The target is the NTP transferase domain-containing protein from the Rhizobium/Agrobacterium group.

Target sequence: GLQHFRDHPSGASHMLTAPSDSPFFPDDLASKLLDHLPDENTIVIAASKGQVHPVFALWPLALVEDLENWLAEDDNRRIRSFLARHPTIGVSFPPVESATSSIDPFFNINTPEELSQAQTFLKSLTP

Starting minibinder sequence: MLIFQILIGKKLSDEEKKEIKREIKIQMKATKEDFIKLGEDEKKVEKVFKKIEKEYNKMGDDYSIKAIDFIYSFSRGLLELR

Every structure described here, and every gain, loss or neutral effect, is computed rather than measured.

## Candidate 1: positions 6 and 76

The first candidate changes I to F at position 6 and R to M at position 76 of the binder. I6 pairs backbones with target L16, while R76 hydrogen-bonds to the backbone of target P23 and packs against P23, F24 and L122. The predicted effect is negative, so the starting design remains the baseline. No reliable bound arrangement emerges, and either the added bulk or the loss of arginine's hydrogen bond could be responsible.

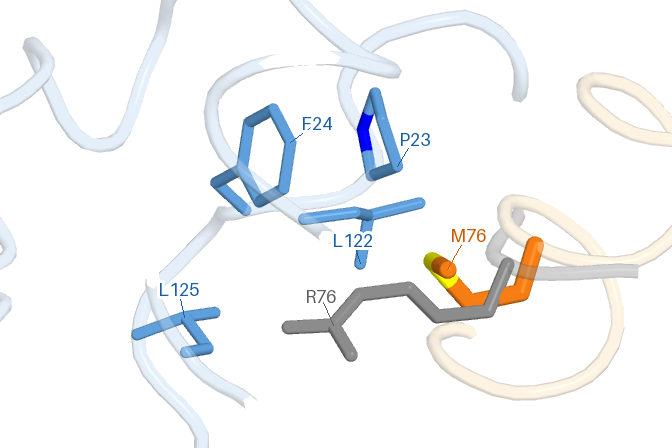
R to M at position 76, with the old side chain gray, the new one orange and target P23, F24, L122 and L125 blue. The close-ups each come from a single predicted structure, whose polar contacts are dashed; the discussion ignores those that don't recur across predictions.

## Candidate 2: positions 6 and 8

The mutations are I to V at position 6 and I to L at position 8. Both strand residues pair with the target backbone, and I8 also rests against target H14, L16, L34 and L58. The candidate ties with the baseline in silico and is not retained. V6 preserves its pairing, while L8 keeps the bond to target H14 and packing on L16 and L34, apparently enough here.

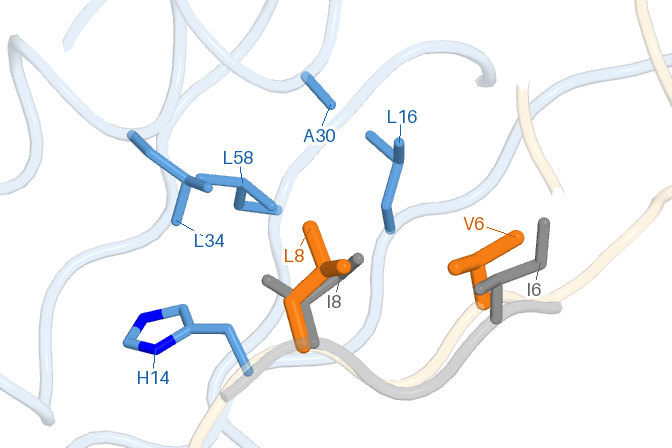
I to L at position 8 and I to V at position 6, with target H14, L16, L34 and L58.

## Candidate 3: positions 74 and 79

The third helix receives F to N at position 74 and L to F at position 79. F74 lies against target S20, and L79 against P23, A118 and L122. Predicted binding is about the same, and the baseline stands. N74 has no persistent contact and F79 meets target P23 and I109; new contacts from binder K10 and E16 may offset the losses.

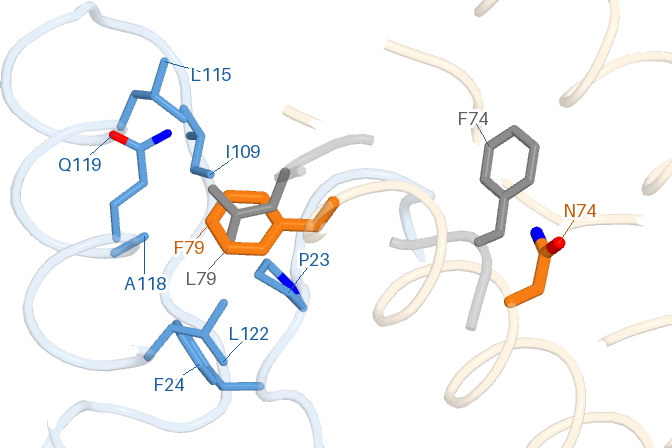
L to F at position 79 and F to N at position 74, with target P23, I109, A118 and L122.

## Candidate 4: position 78

L to I at position 78 alters a helix residue that only grazes target S20. The predicted effect is neutral, leaving the baseline in place. I78 makes no lasting contact, but there was probably little to lose.

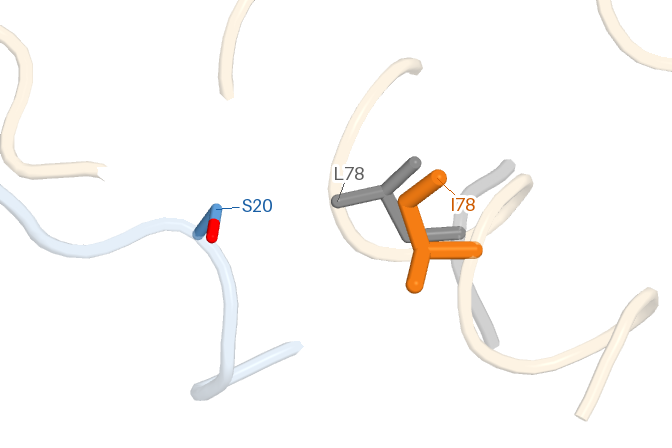
L to I at position 78, beside target S20.

## Candidate 5: position 75

Next comes S to T at position 75, where serine hydrogen-bonds to the backbone of target S20 and touches P23. The candidate comes out level in the prediction and is set aside. T75 keeps only the packing, suggesting that this hydrogen bond is dispensable.

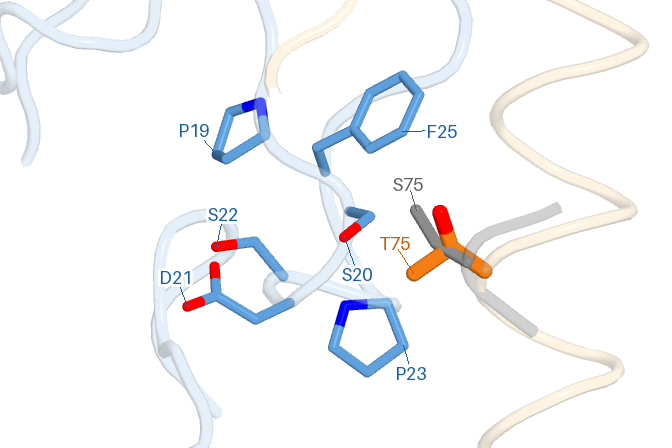
S to T at position 75, with target P19 to P23 and F25.

## Candidate 6: position 75

The same serine, with its contacts to target S20 and P23, undergoes S to N at position 75. Binding is predicted to stay much the same, as does the baseline. N75 hydrogen-bonds to the backbone of target P19, D21 and S22, but these bonds may merely repay the cost of removing water from the amide.

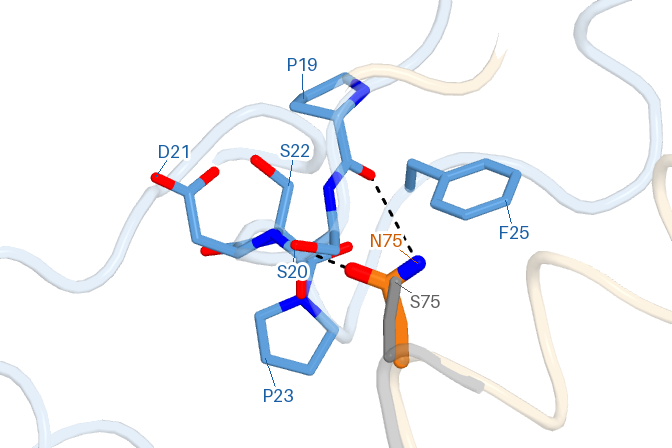
S to N at position 75, with target P19, D21, S22 and P23.

## Candidate 7: position 2

L to H at position 2 affects a loop residue whose backbone hydrogen-bonds to target S20. This mutation is predicted to strengthen binding greatly and enters the baseline. H2 makes the same bonds, while binder T31 gains packing and a hydrogen bond at target S20. Histidine may help neighbouring residues settle, though its own contacts do not explain the gain.

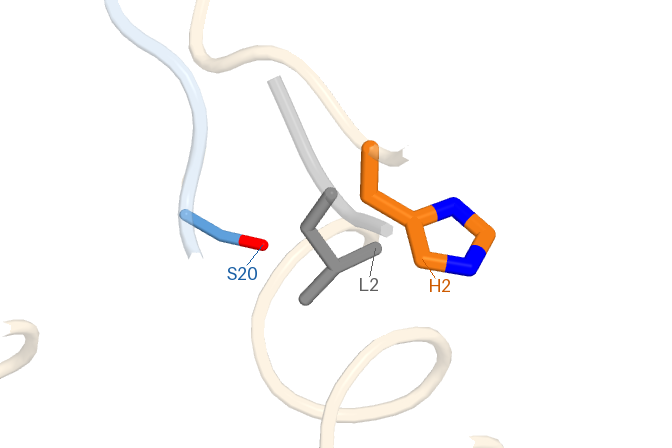
L to H at position 2, beside target S20.

## Candidate 8: positions 16 and 72

This candidate combines E to D at position 16 with Y to K at position 72. E16, in the first helix, hydrogen-bonds to target S10, G11 and A12 and touches F5; Y72 packs against target F25 and D27. It outperforms the baseline in silico, and both mutations are carried forward. D16 preserves the hydrogen bonds, while K72 adds a salt bridge to target D27 and a bond to the F25 backbone. Charge pairing plausibly helps, but this comparison cannot apportion credit.

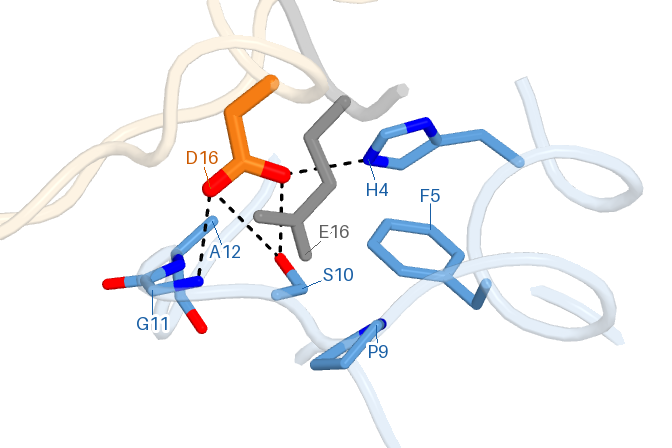
E to D at position 16, with target F5, S10, G11 and A12.

## Candidate 9: position 16

D to E at position 16 lengthens the side chain that bonds to target S10, G11 and A12. The candidate is expected to be a weaker binder and is dropped. E16 retains only the bond to target S10, suggesting that the shorter aspartate positions its carboxylate better against this loop.

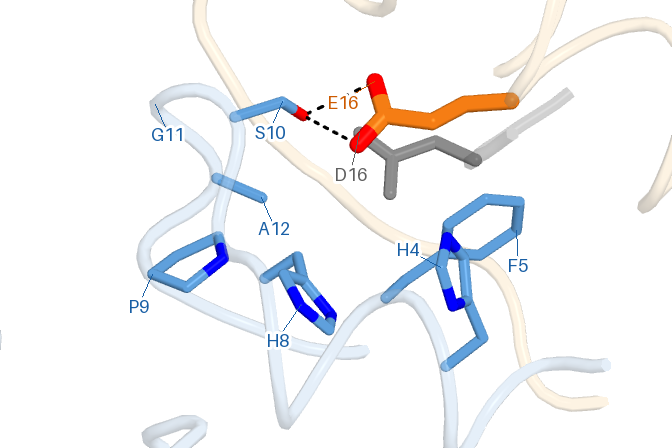
D to E at position 16, with target S10, G11 and A12.

## Candidate 10: position 74

F to E at position 74 replaces the ring lying against target S20. The predicted effect is strongly negative, so F74 stays. E74 finds no stable partner. Since asparagine was tolerated here alongside another mutation, the negative charge is a likelier cause than loss of the ring alone.

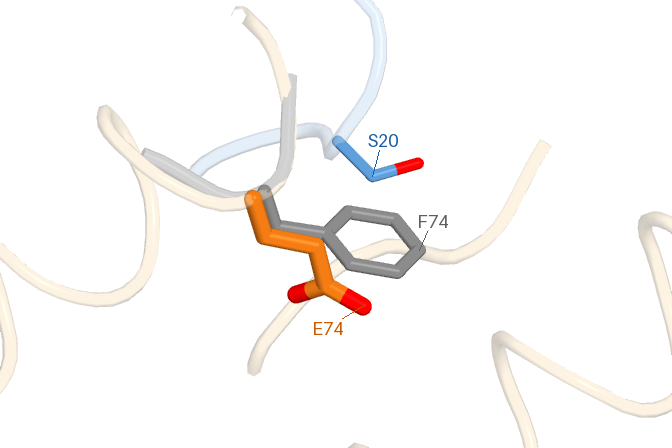
F to E at position 74, beside target S20.

## Candidate 11: positions 5 and 8

The strand receives Q to L at position 5 and I to L at position 8. Q5 touches target M15, while I8 bonds to S13 and H14 and packs against H14, L16 and L34. The pair comes out behind in the prediction and is discarded. L5 additionally reaches target T17 and E68, but L8 packs only on L16. Reduced packing may matter, although the neutral result with L8 in candidate 2 leaves the cause uncertain.

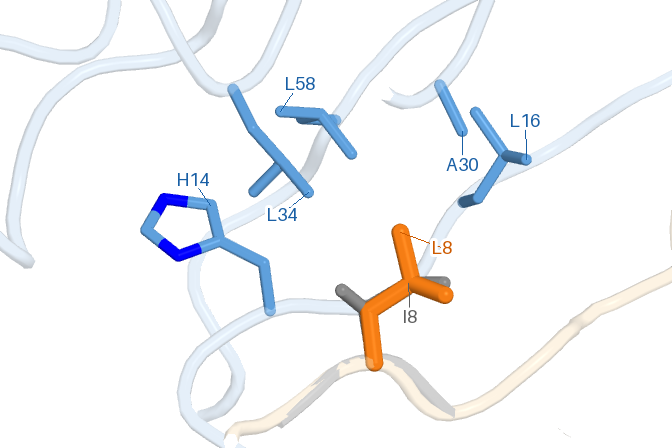
I to L at position 8, with target H14, L16 and L34.

## Candidate 12: position 9

G to L at position 9 adds a side chain where the binder's loop brushes target G11, A12 and S13. The candidate underperforms by a wide margin in silico and is not kept. No dependable complex is modelled, perhaps because the turn needs glycine's small size or backbone freedom.

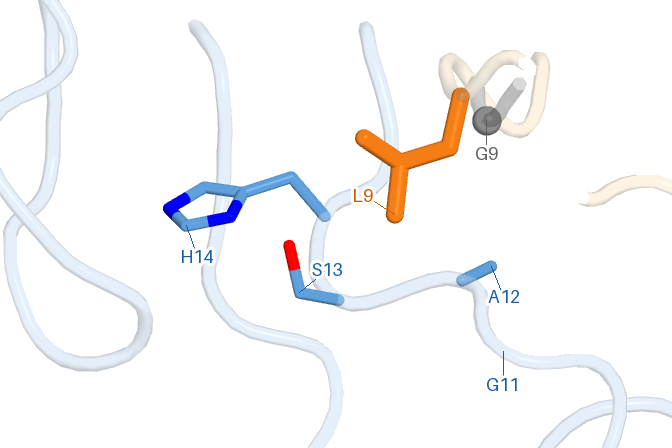
G to L at position 9, with target G11 to H14.

## Candidate 13: positions 23 and 73

The mutations are E to N at position 23 and S to K at position 73, helical sites without sustained target contact. The candidate comes out ahead in the prediction and becomes the baseline. Neither new residue engages the target steadily, and contacts elsewhere both appear and vanish. An indirect effect on charge or fold is possible, but the contacts offer no clear explanation.

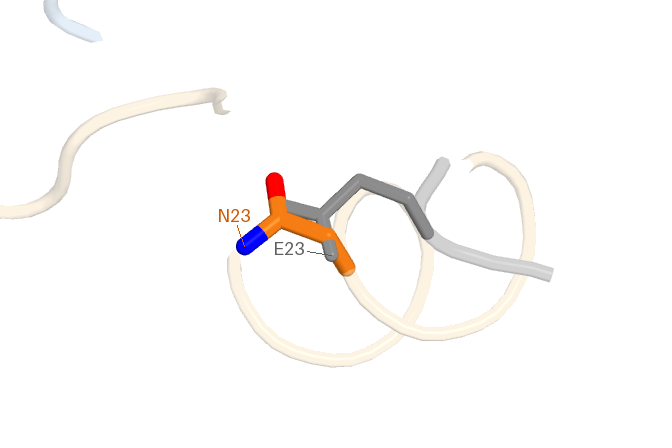
E to N at position 23, with no target residue close enough to draw.

## Candidate 14: positions 7 and 19

L to P at position 7 accompanies E to R at position 19. The strand residue L7 packs against target A12, whereas E19 has no regular partner. The candidate is expected to be a much weaker binder, and the baseline holds. Both new residues touch target F5, and P7 also meets M15, but binder I8 loses its packing on target H14. Proline may distort the strand, though the mutations are not separated here.

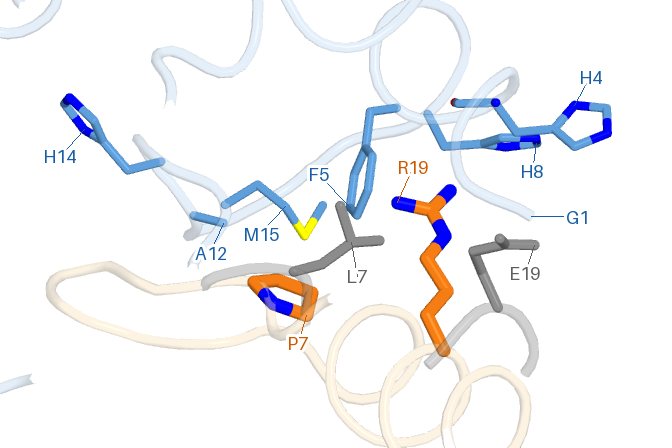
L to P at position 7 and E to R at position 19, with target F5, A12, H14 and M15.

## Candidate 15: positions 7 and 69

Here L to P at position 7, the contact with target A12, joins D to S at position 69, which has no consistent contact. Together they are predicted to weaken binding, and neither is adopted. S69 remains unengaged, and P7 meets target L2, F5 and M15. Binder I3 and I8 lose packing on target V55 and H14 respectively, again suggesting a disturbed strand.

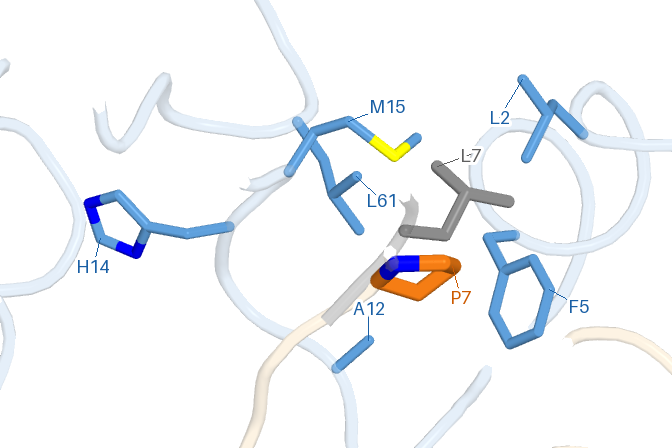
L to P at position 7, with target L2, F5, A12 and M15.

## Candidate 16: positions 22 and 72

This candidate carries R to Y at position 22 and K to R at position 72. R22 has no stable contact, while K72 engages target F25 and D27. It underperforms in silico and is set aside. R72 keeps the salt bridge but loses the bond to the target F25 backbone. Lysine may fit better, although Y22, still out of contact, could act indirectly.

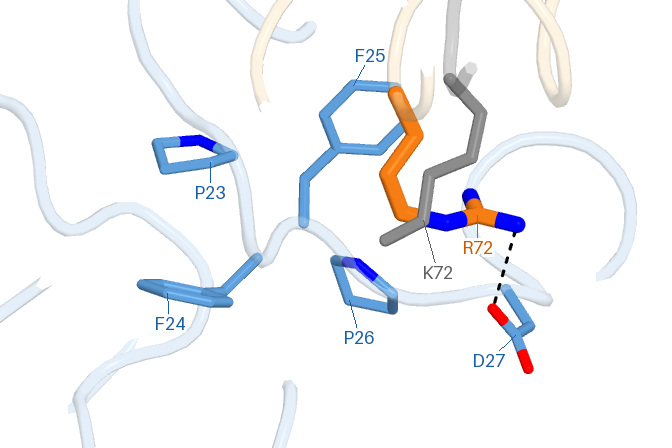
K to R at position 72, with target F25 and D27.

## Candidate 17: position 7

L to P at position 7 now appears alone, replacing the leucine against target A12. The predicted effect is strongly negative, and L7 is retained. P7 touches target L2, F5 and M15, while binder I8 again loses packing on target H14. Proline lacks an amide hydrogen and restricts the backbone, which probably suits this paired strand poorly.

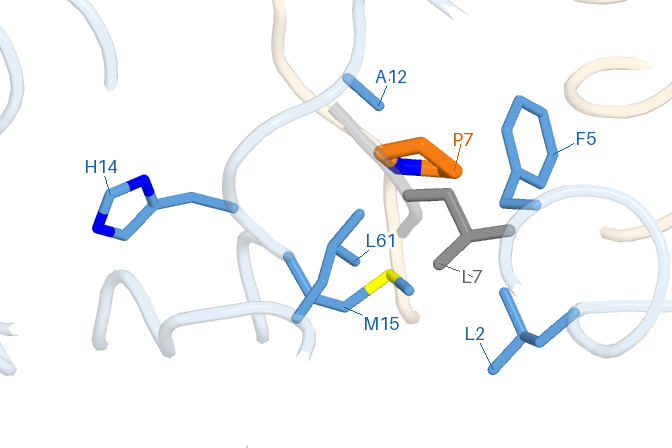
L to P at position 7, with target L2, F5, H14 and M15.

## Candidate 18: positions 10 and 78

K to R at position 10 is paired with L to M at position 78. K10 skims target G11, and L78 lightly touches S20, D21 and L115. The candidate comes out behind in the prediction and is dropped. R10 remains marginal and M78 has no lasting contact. Binder I3, F35 and F74 lose packing, suggesting a wider shift that cannot be assigned to either mutation.

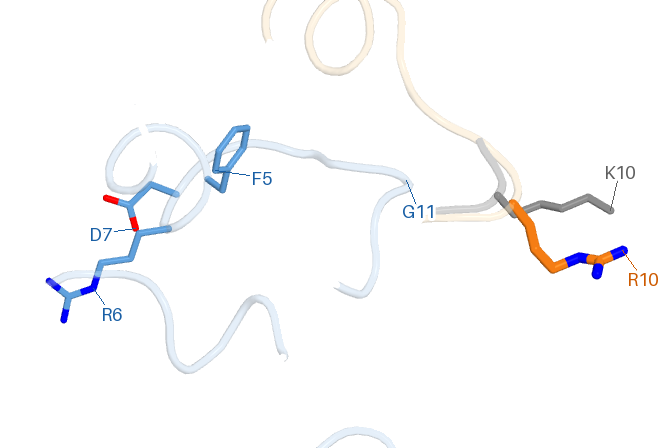
K to R at position 10, with target F5, R6, D7 and G11.

## Candidate 19: positions 7 and 16

The mutations are L to I at position 7 and D to S at position 16. L7 packs on target A12, and D16 now only brushes S10, G11 and A12. Binding is predicted to weaken sharply, so the baseline is unchanged. I7 meets target F5 instead, S16 just reaches S10, and binder I3 and I8 lose packing. Altered strand geometry or the missing carboxylate could each contribute.

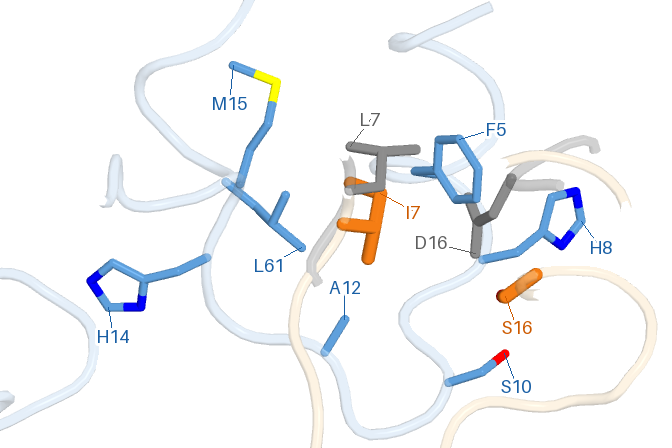
L to I at position 7 and D to S at position 16, with target F5, S10 and A12.

## The resulting design

Candidate 13 is the best overall, carrying H2, D16, N23, K72 and K73. It is expected to be a much stronger binder than the starting design, and its interface is modelled with confidence.

Final sequence: MHIFQILIGKKLSDEDKKEIKRNIKIQMKATKEDFIKLGEDEKKVEKVFKKIEKEYNKMGDDYSIKAIDFIKKFSRGLLELR

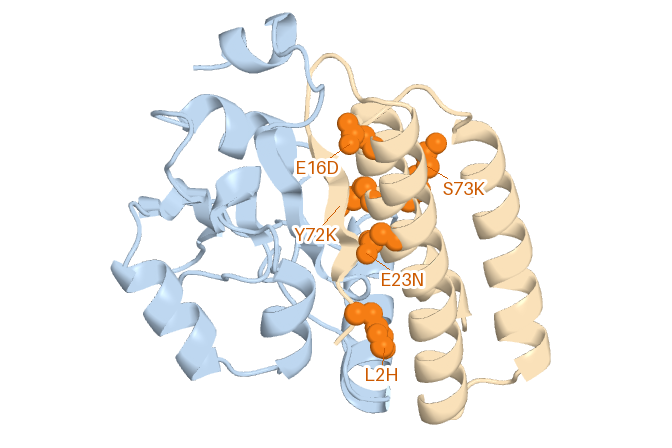
The final complex, with the target pale blue, the binder pale orange and side chains that differ from the start as orange spheres.

The predictions favor a binder whose residues 2, 4, 6 and 8 pair backbones with the target between S13 and S20. They favor histidine at position 2, a modest aliphatic side chain at 6, leucine at 7, glycine at 9, and an aliphatic residue at 8 facing target L16 and L34. Aspartate is preferred to glutamate at 16, near the target's S10 loop.

The third helix supplies the other main contact surface: hydrophobic I68, I71, F74 and L79, K72 paired with target D27, and R76 bonded to the target P23 backbone. Position 75 accepts several small polar residues, and N23 and K73 are favored as a pair without direct contact. The clearest changes to avoid, according to the predictions, are proline at 7, leucine at 9 and glutamate at 74.